The target, a DUF1878 domain-containing protein from Bacilli: MLRLKSEELITLLYHLSIMRKPFKKGIKKKHSKAEVKDFVATYQSILDKLEEVDQEAELHEINLENDEIELLRSFLPWYIGELEAEINEEQQQGLDILKTINHMLLIPA

The starting binder, a 115-residue nanobody: EVQLVESGGGLVQAGESLRLSCAASGSTGFYRSMGWYRQPPGKQREGVAAIIYGIAADYAESVKGRFAISKANAKNTVYLQMNSLRPEDTAVYYCKVEKRRNDYWGQGTQVTVSS

Structure prediction before any mutation:
């Protein structure tokens, strides 16, 4: 179970949303058509779960399936690396938040 | 299921300002985008401004620097601040909300800018 503050949730949701098409393009290079379809569905399921939370809550409990957790464990280290290649103080808070979420995913539930 | 309440608009002179408001209800989750399209007389509807998850704003070139979209304190509410209005800004302005790949449109608000 992933527990996110509202700022952490919206940060993750935003970055996953803007990276949906680049993610699909990247996995097409390495995977079969059937595997790509499954990864895209898993990615979309994560987005749907993040979008459907109660906005009024201060802490959000997100029940991710094992394949969703594994997708995030693969995606976030790569994406954090891409962001670190850019020098931008306004993006630093978002980057620190993504690093915090990535650390959460390394801790078994 | 999503309901939109639009307000603002009216008749103003060139150089003046207006602020449009759009409030969405009927869903508890986050909206992917909220924004505005406009339809000038005799022309096709065109995008004006949108804000993505309350974080990132995008603008049509014709309004950059004059219009600002922002998230209001009220839940699921956005404002379009329209400054330095021109006669060519005359149009029906439609709020557009995107949620789960569905688009929801307001009834439209007339903005008329006289020279």

The site combined a largely hydrophobic helical face of the target (Leu9, Ile10, Leu13, Tyr14) with an acidic stretch (Asp48, Glu51, Glu52) that ran into a loop from Val53 to Glu56. At the outset, the binder's CDR1 lay along that loop, CDR2 covered Tyr14, and basic side chains from CDR1 and CDR3 met the acidic stretch. Numbering is sequential along each chain, with no antibody scheme applied. All structures and outcomes here were computed by structure prediction, and none was measured in an experiment.

## Step 1: R32V

R32V reduced predicted binding. The binder's Arg32, in CDR1, had formed a salt bridge with the target's Glu51, and with valine the complex could no longer be modelled reliably. A short, uncharged side chain cannot pair with a carboxylate, which probably explains the loss. The starting design remained the running best.

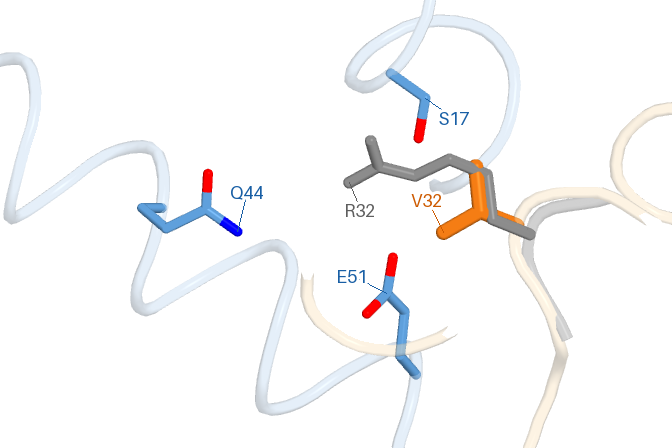
R32V beside the target's Ser17, Gln44 and Glu51, with the old side chain gray, the new one orange and target residues blue. The close-ups each come from a single predicted structure, whose polar contacts are dashed; the text goes by what most predictions agree on, which may be fewer bonds.

## Step 2: A56K

A56K left predicted binding essentially unchanged. Alanine and lysine at this CDR2 position both rested against the target's Tyr14, and the added charge found no partner. The replacement was not kept.

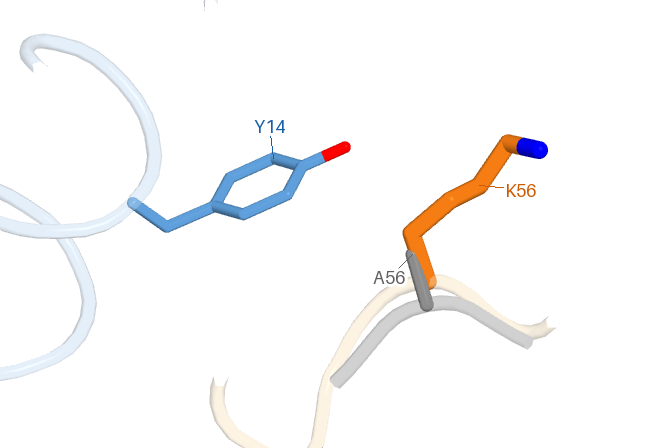
A56K next to the target's Tyr14.

## Step 3: G29S+Y53I+K99Y

G29S+Y53I+K99Y gave a poorer predicted binder, with no dependable docking arrangement, and was dropped. The binder's Tyr53 had lain across the target's Ile10, Leu13, Tyr14 and Ser17 and hydrogen-bonded to Glu51. Isoleucine lacks both its ring and its hydroxyl. However, the binder's Gly29 had made a backbone hydrogen bond to Gln55, and its Lys99 a salt bridge to Glu52, so any of the replacements could have contributed.

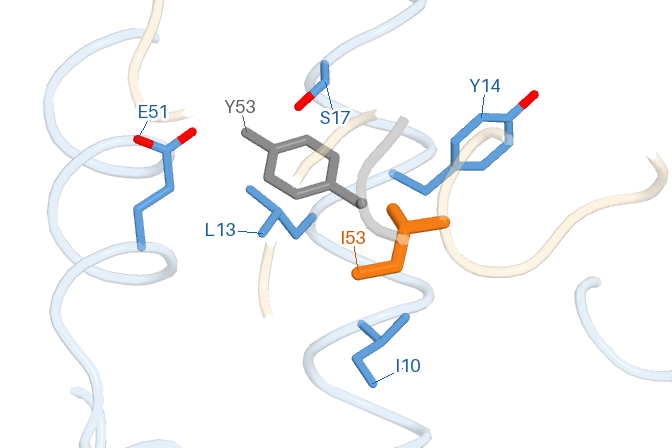
Y53I among the target's Ile10, Leu13, Tyr14, Ser17 and Glu51.

## Step 4: F30I+R100K+N102G

With F30I+R100K+N102G, predicted binding improved, and this became the running best. In CDR1, Ile30 retained the phenylalanine's packing on the target's Ile10, Leu13 and Val53 and leaned on Glu51, while giving up Leu9, Gln55 and a backbone hydrogen bond to Glu51. In CDR3, Lys100 paired with Asp48, where arginine had also reached Glu52. Position 102 stayed off the target.

The binder's Tyr53 gained a hydrogen bond to Ser17 but left Ile10. The smaller residue at 30 may have seated better, although this step alone could not assign the credit.

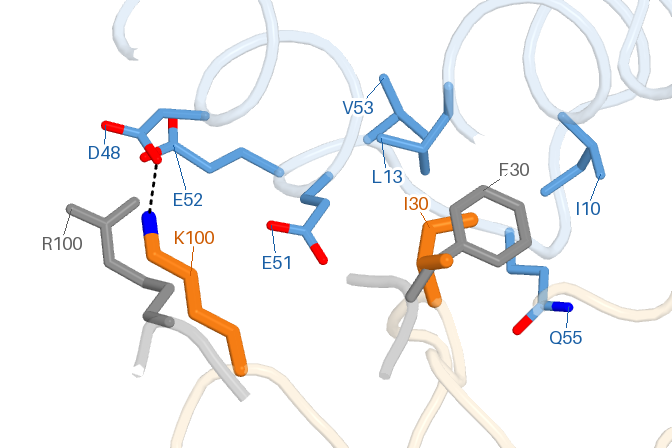
F30I and R100K with the target's Ile10, Leu13, Asp48, Glu51, Glu52 and Val53.

## Step 5: Y31A

Y31A was predicted to be damaging and was not retained. Either residue at this CDR1 position only grazed the target's Gln55. Nearby, the binder's Gly29 and Ile30 gained backbone hydrogen bonds to Val53 and Glu51, while framework Lys75 lost its salt bridge to Glu56. These mixed changes suggest an indirect effect through the shape of CDR1.

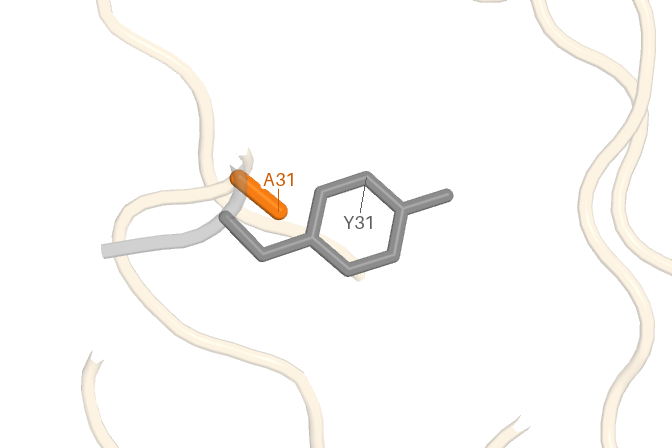
Y31A, with no target residue near enough to be drawn.

## Step 6: T28R+G29H+A56K+R101H

T28R+G29H+A56K+R101H was predicted to bind more tightly and took over as the running best. The binder's Arg28 kept the threonine's backbone hydrogen bond with the target's Gln55 and lay against Asp54 instead of Glu56. His29 touched Glu52, and both it and the binder's Ser27 made backbone hydrogen bonds to Gln55. The binder's Tyr53 let go of Ser17.

Lys56 still sat on the target's Tyr14 and had been neutral alone, while position 101 made no lasting contact. A closer fit of CDR1 to the acidic loop is therefore a plausible, though untested, explanation.

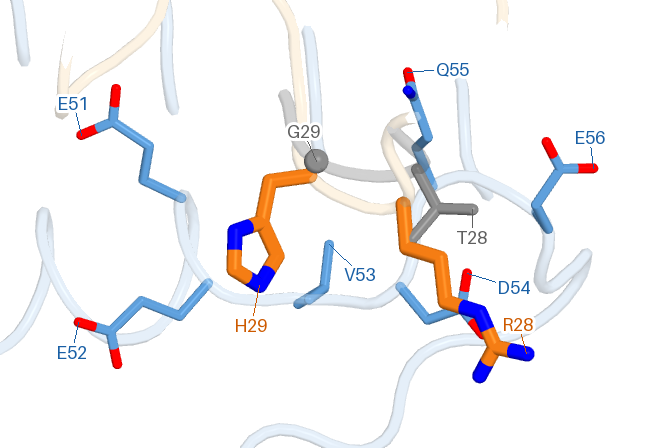
T28R and G29H along the target's Glu51 to Glu56.

## Step 7: Y31I

Y31I improved predicted binding and was carried forward. Like tyrosine, isoleucine scarcely reached the target's Gln55. Elsewhere the binder's Arg28 gained contact with Glu56, Ile30 with Glu51 and Ile55 with Gln93, while His29 left Glu52. Since alanine had been unfavorable, simply removing the ring seems insufficient, and a branched hydrophobic side chain may support CDR1 better.

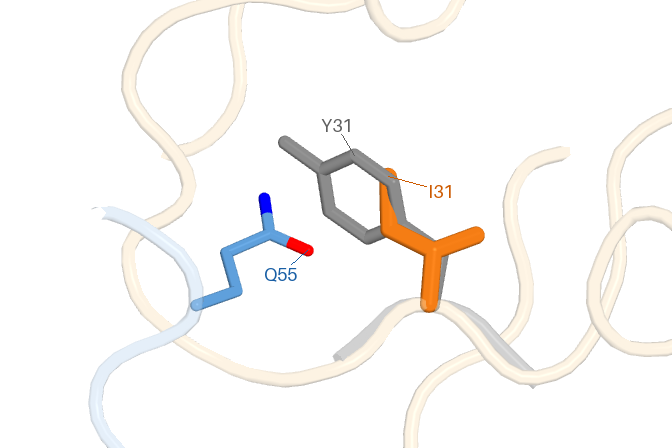
Y31I near the target's Gln55.

## Step 8: R28A+I30H+Y53I+K56Y

Predicted binding fell sharply with R28A+I30H+Y53I+K56Y, which yielded no trustworthy model of the complex and was discarded. Alanine removed the side chain of the binder's Arg28, by now salt-bridged to the target's Asp54. Histidine put a polar ring where Ile30 had met Ile10, Leu13 and Val53, and both CDR2 replacements altered residues lying on Tyr14. The individual costs could not be separated.

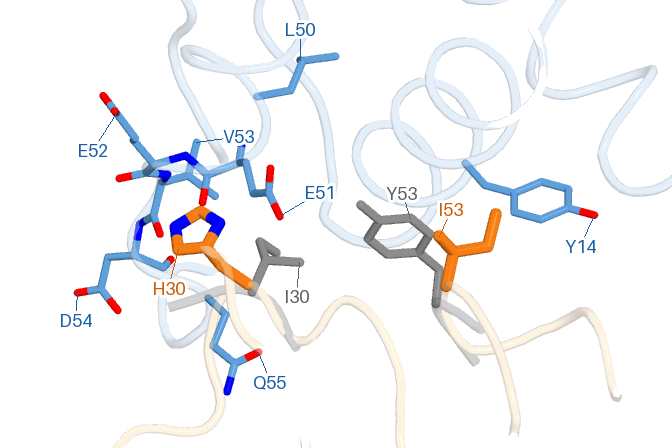
Y53I and I30H, laid onto the earlier design's pose, with the target's Tyr14 and Leu50 to Gln55.

## Step 9: I30F

I30F alone made a much poorer predicted binder, so isoleucine stayed. The restored phenylalanine reached the target's Leu9 and Gln55 but lost Leu13, and the binder's Tyr53 regained its hydrogen bond to Glu51. Meanwhile the binder's Arg28 and Lys75 lost their interactions with Glu56, and its Ile55 lost Gln93.

The bulkier ring apparently made its extra contacts at the expense of the surrounding fit. This also suggests that F30I had contributed to the gain in step 4.

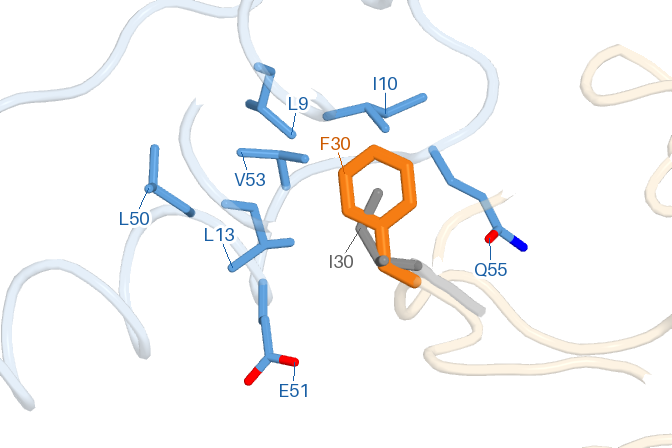
I30F among the target's Leu9, Ile10, Leu13, Glu51, Val53 and Gln55.

## Step 10: K99Q

K99Q was predicted to be advantageous and gave the new running best. The binder's Lys99 no longer held its original salt bridge to the target's Glu52, and glutamine made no persistent contact either. The only other change was that the binder's Ile55 left Gln93, so the contacts do not explain the gain.

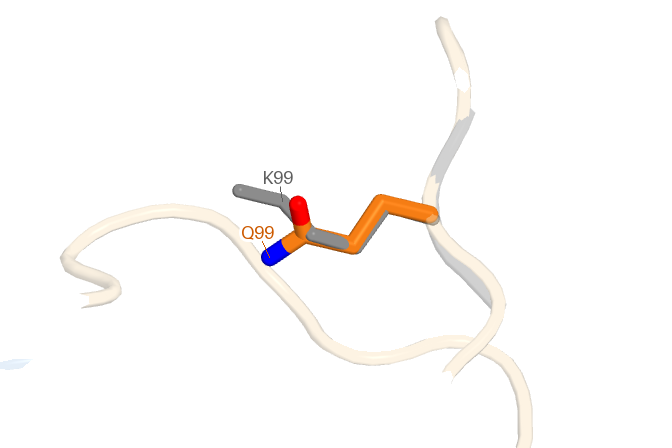
K99Q, with no target residue within drawing range.

## Step 11: I30V+R32T+Y53Q

I30V+R32T+Y53Q greatly reduced predicted binding and was rejected, with no credible placement on the target. Valine shortened the binder side chain that met the target's Ile10 and Val53, threonine removed the charge facing Glu51, and glutamine replaced the ring on Leu13 and Tyr14. Losing Arg32 had been enough to unsettle the complex in step 1, so this says little about valine at 30.

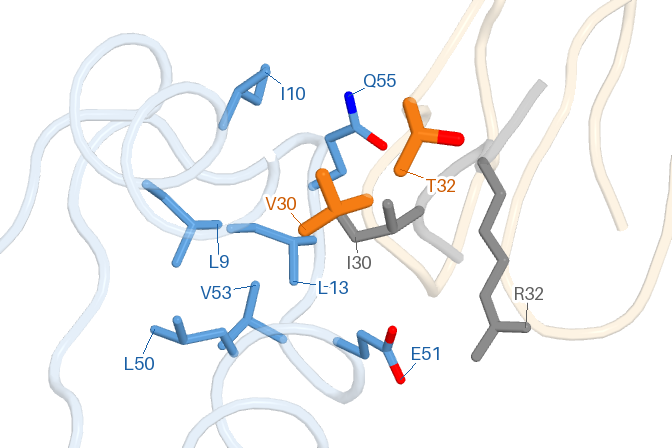
I30V and R32T with the target's Leu9, Ile10, Leu13, Glu51 and Val53.

## Step 12: H29R+G54E+Q99T

H29R+G54E+Q99T was predicted to bind more weakly, leaving the running best as it was. The binder's Arg29 made a backbone hydrogen bond to the target's Gln55, which histidine had by then only brushed, but formed no salt bridge. Binder positions 54 and 99 stayed clear of the target. Ile30 picked up Leu13 and Tyr53 bonded to Glu51, while Arg28 lost its packing on Asp54. No single cause stood out.

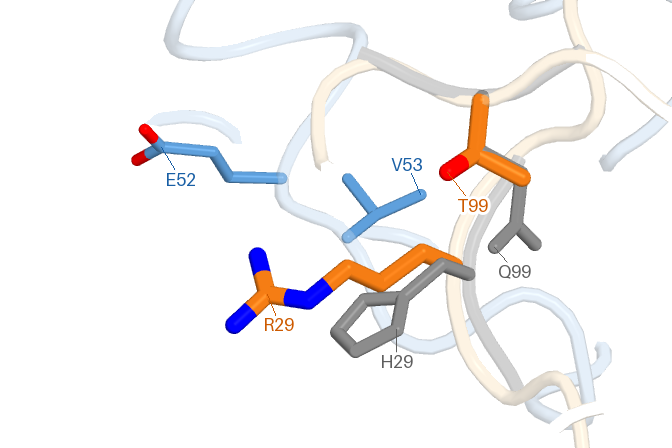
H29R and Q99T with the target's Glu52 and Val53.

## Step 13: I31Y+Y53T+I55M+K100S

I31Y+Y53T+I55M+K100S was a far poorer predicted binder and was set aside, its position on the target unresolved. It reversed the favorable change at 31 and altered the binder's Tyr53 and Ile55, which together covered the target's Ile10, Leu13 and Tyr14. Serine also removed the charge of Lys100, by now paired with both Asp48 and Glu52. The hydrophobic and charged parts of the interface probably both suffered.

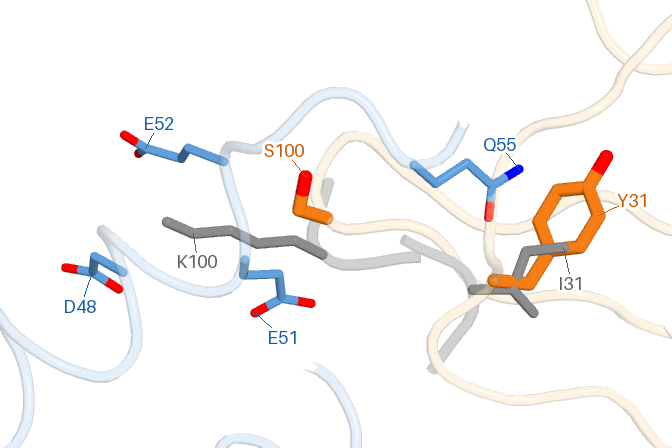
K100S and I31Y, laid onto the earlier design's pose, with the target's Asp48, Glu51, Glu52 and Gln55.

## Step 14: R28T+I30F+K100R+G102N

Restoring the starting residues with R28T+I30F+K100R+G102N was predicted to be severely damaging, and none was kept. The binder's Thr28 held none of the arginine's contacts with the target's Asp54, Gln55 and Glu56, and Ser27 lost its hydrogen bond to Gln55. Phe30 again spread onto Leu9 and Gln55. Arg100 preserved the salt bridges to Asp48 and Glu52, and Asn102 stayed off the target. Together with step 9, this points mainly to CDR1.

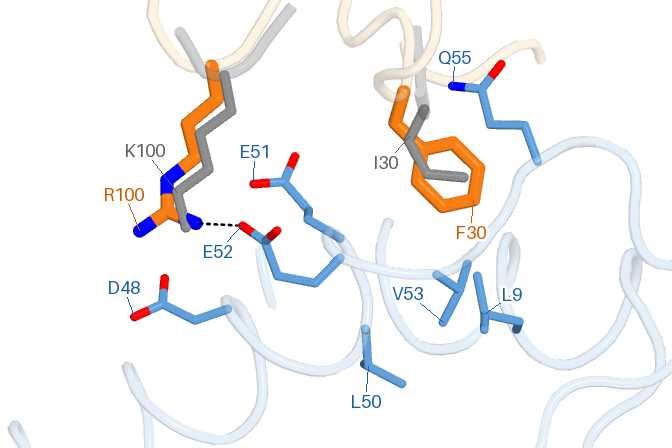
I30F and K100R with the target's Leu9, Asp48, Glu51, Glu52, Val53 and Gln55.

## Step 15: H29F+Y53L+D58E

H29F+Y53L+D58E reduced predicted binding and was not adopted. The binder's Leu53 kept the tyrosine's contacts with the target's Leu13 and Tyr14 and added Ile10. Phe29 merely skimmed Glu52, Val53 and Gln55, and position 58 remained away from the interface. Leucine could evidently occupy the hydrophobic face, perhaps less well than a flat ring, but the other replacements may have caused the decline.

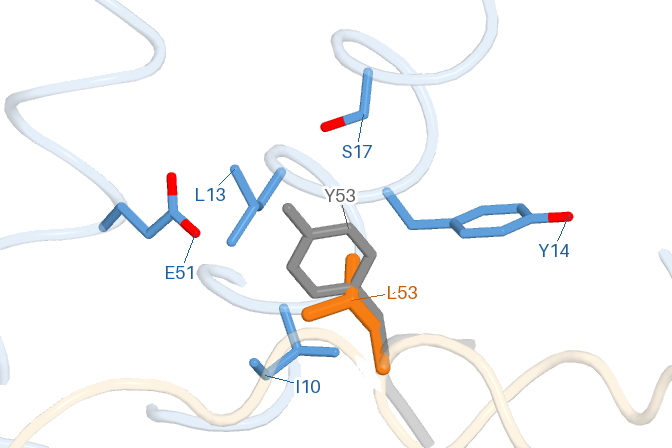
Y53L against the target's Ile10, Leu13, Tyr14, Ser17 and Glu51.

## Step 16: R32H

With R32H, the nanobody was predicted to bind more weakly, and arginine was retained. Histidine still lay against the target's Glu51, but made a hydrogen bond in place of the salt bridge. The binder's Lys100 also lost its salt bridge to Glu52, although Ile30 gained Leu13. Shorter and mostly neutral, histidine seems only a partial substitute for arginine.

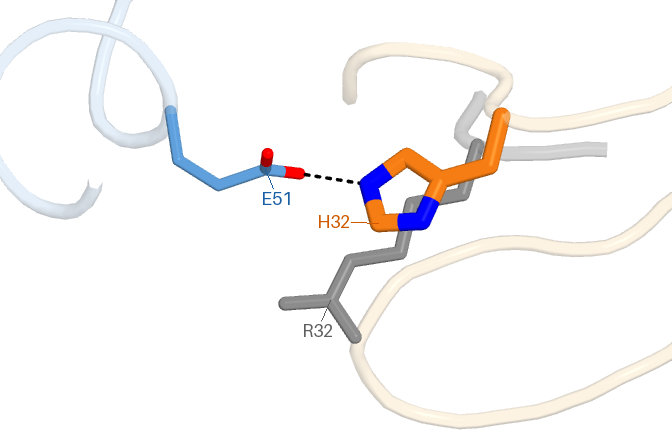
R32H beside the target's Glu51.

## Step 17: H29F+R32L+Y53W+I55L

H29F+R32L+Y53W+I55L caused a large drop in predicted binding, gave no reliable complex and was not kept. Leucine at binder position 32 could not pair with the target's Glu51. Tryptophan and the other leucine reshaped the CDR2 surface facing Ile10, Leu13 and Tyr14, while position 29 had been marginal. The lost salt bridge is a likely cause, leaving tryptophan's own effect uncertain.

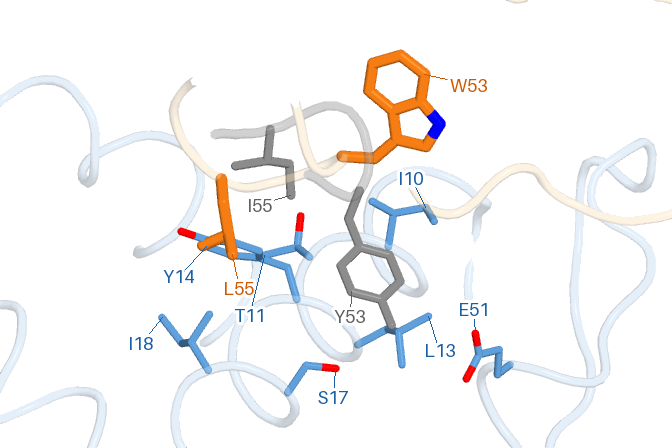
Y53W and I55L, laid onto the earlier design's pose, with the target's Ile10, Leu13, Tyr14, Ser17 and Glu51.

## The overall best design

The design from step 10 was the overall best: EVQLVESGGGLVQAGESLRLSCAASGSRHIIRSMGWYRQPPGKQREGVAAIIYGIKADYAESVKGRFAISKANAKNTVYLQMNSLRPEDTAVYYCKVEQKHGDYWGQGTQVTVSS

It carried T28R+G29H+F30I+Y31I+A56K+K99Q+R100K+R101H+N102G and was a far better predicted binder than the start, with a confidently modelled interface.

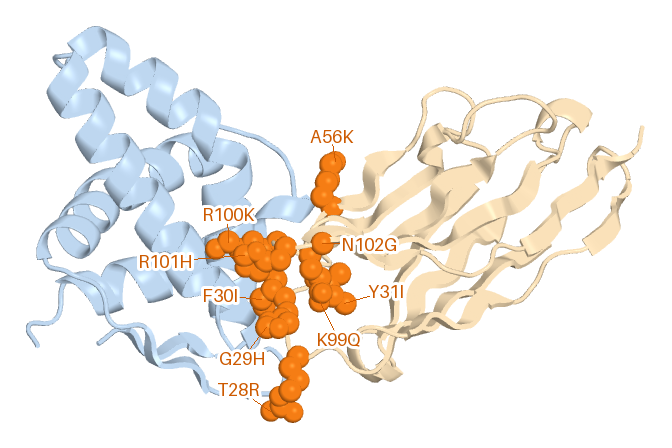
The whole final complex, with the target pale blue, the binder pale orange and side chains that differ from the start as orange spheres.

The predictions favor a binder that meets this target's acidic residues with long, positive side chains. Arg32 against Glu51 had the clearest support. Arg28 against Asp54 and Lys100 against Asp48 and Glu52 fit the same pattern, although neither was tested alone. Backbone hydrogen bonds from binder positions 27 and 28 to Gln55 completed the grip on the target's loop.

On the hydrophobic side, they favor a compact, branched isoleucine at binder position 30 against Ile10 and Val53, with Tyr53 and Ile55 covering Ile10, Leu13 and Tyr14. Every variant lacking Tyr53 fared worse, though each carried other replacements. Lysine at 56 was tolerated on Tyr14, while Ile31 and Gln99 helped with little or no direct contact.

The changes to avoid, by these predictions, are loss of the positive charge at 32, phenylalanine at 30 and alanine at 31. Extra contacts alone were a poor guide, since a side chain could touch more of the target and still lower predicted binding.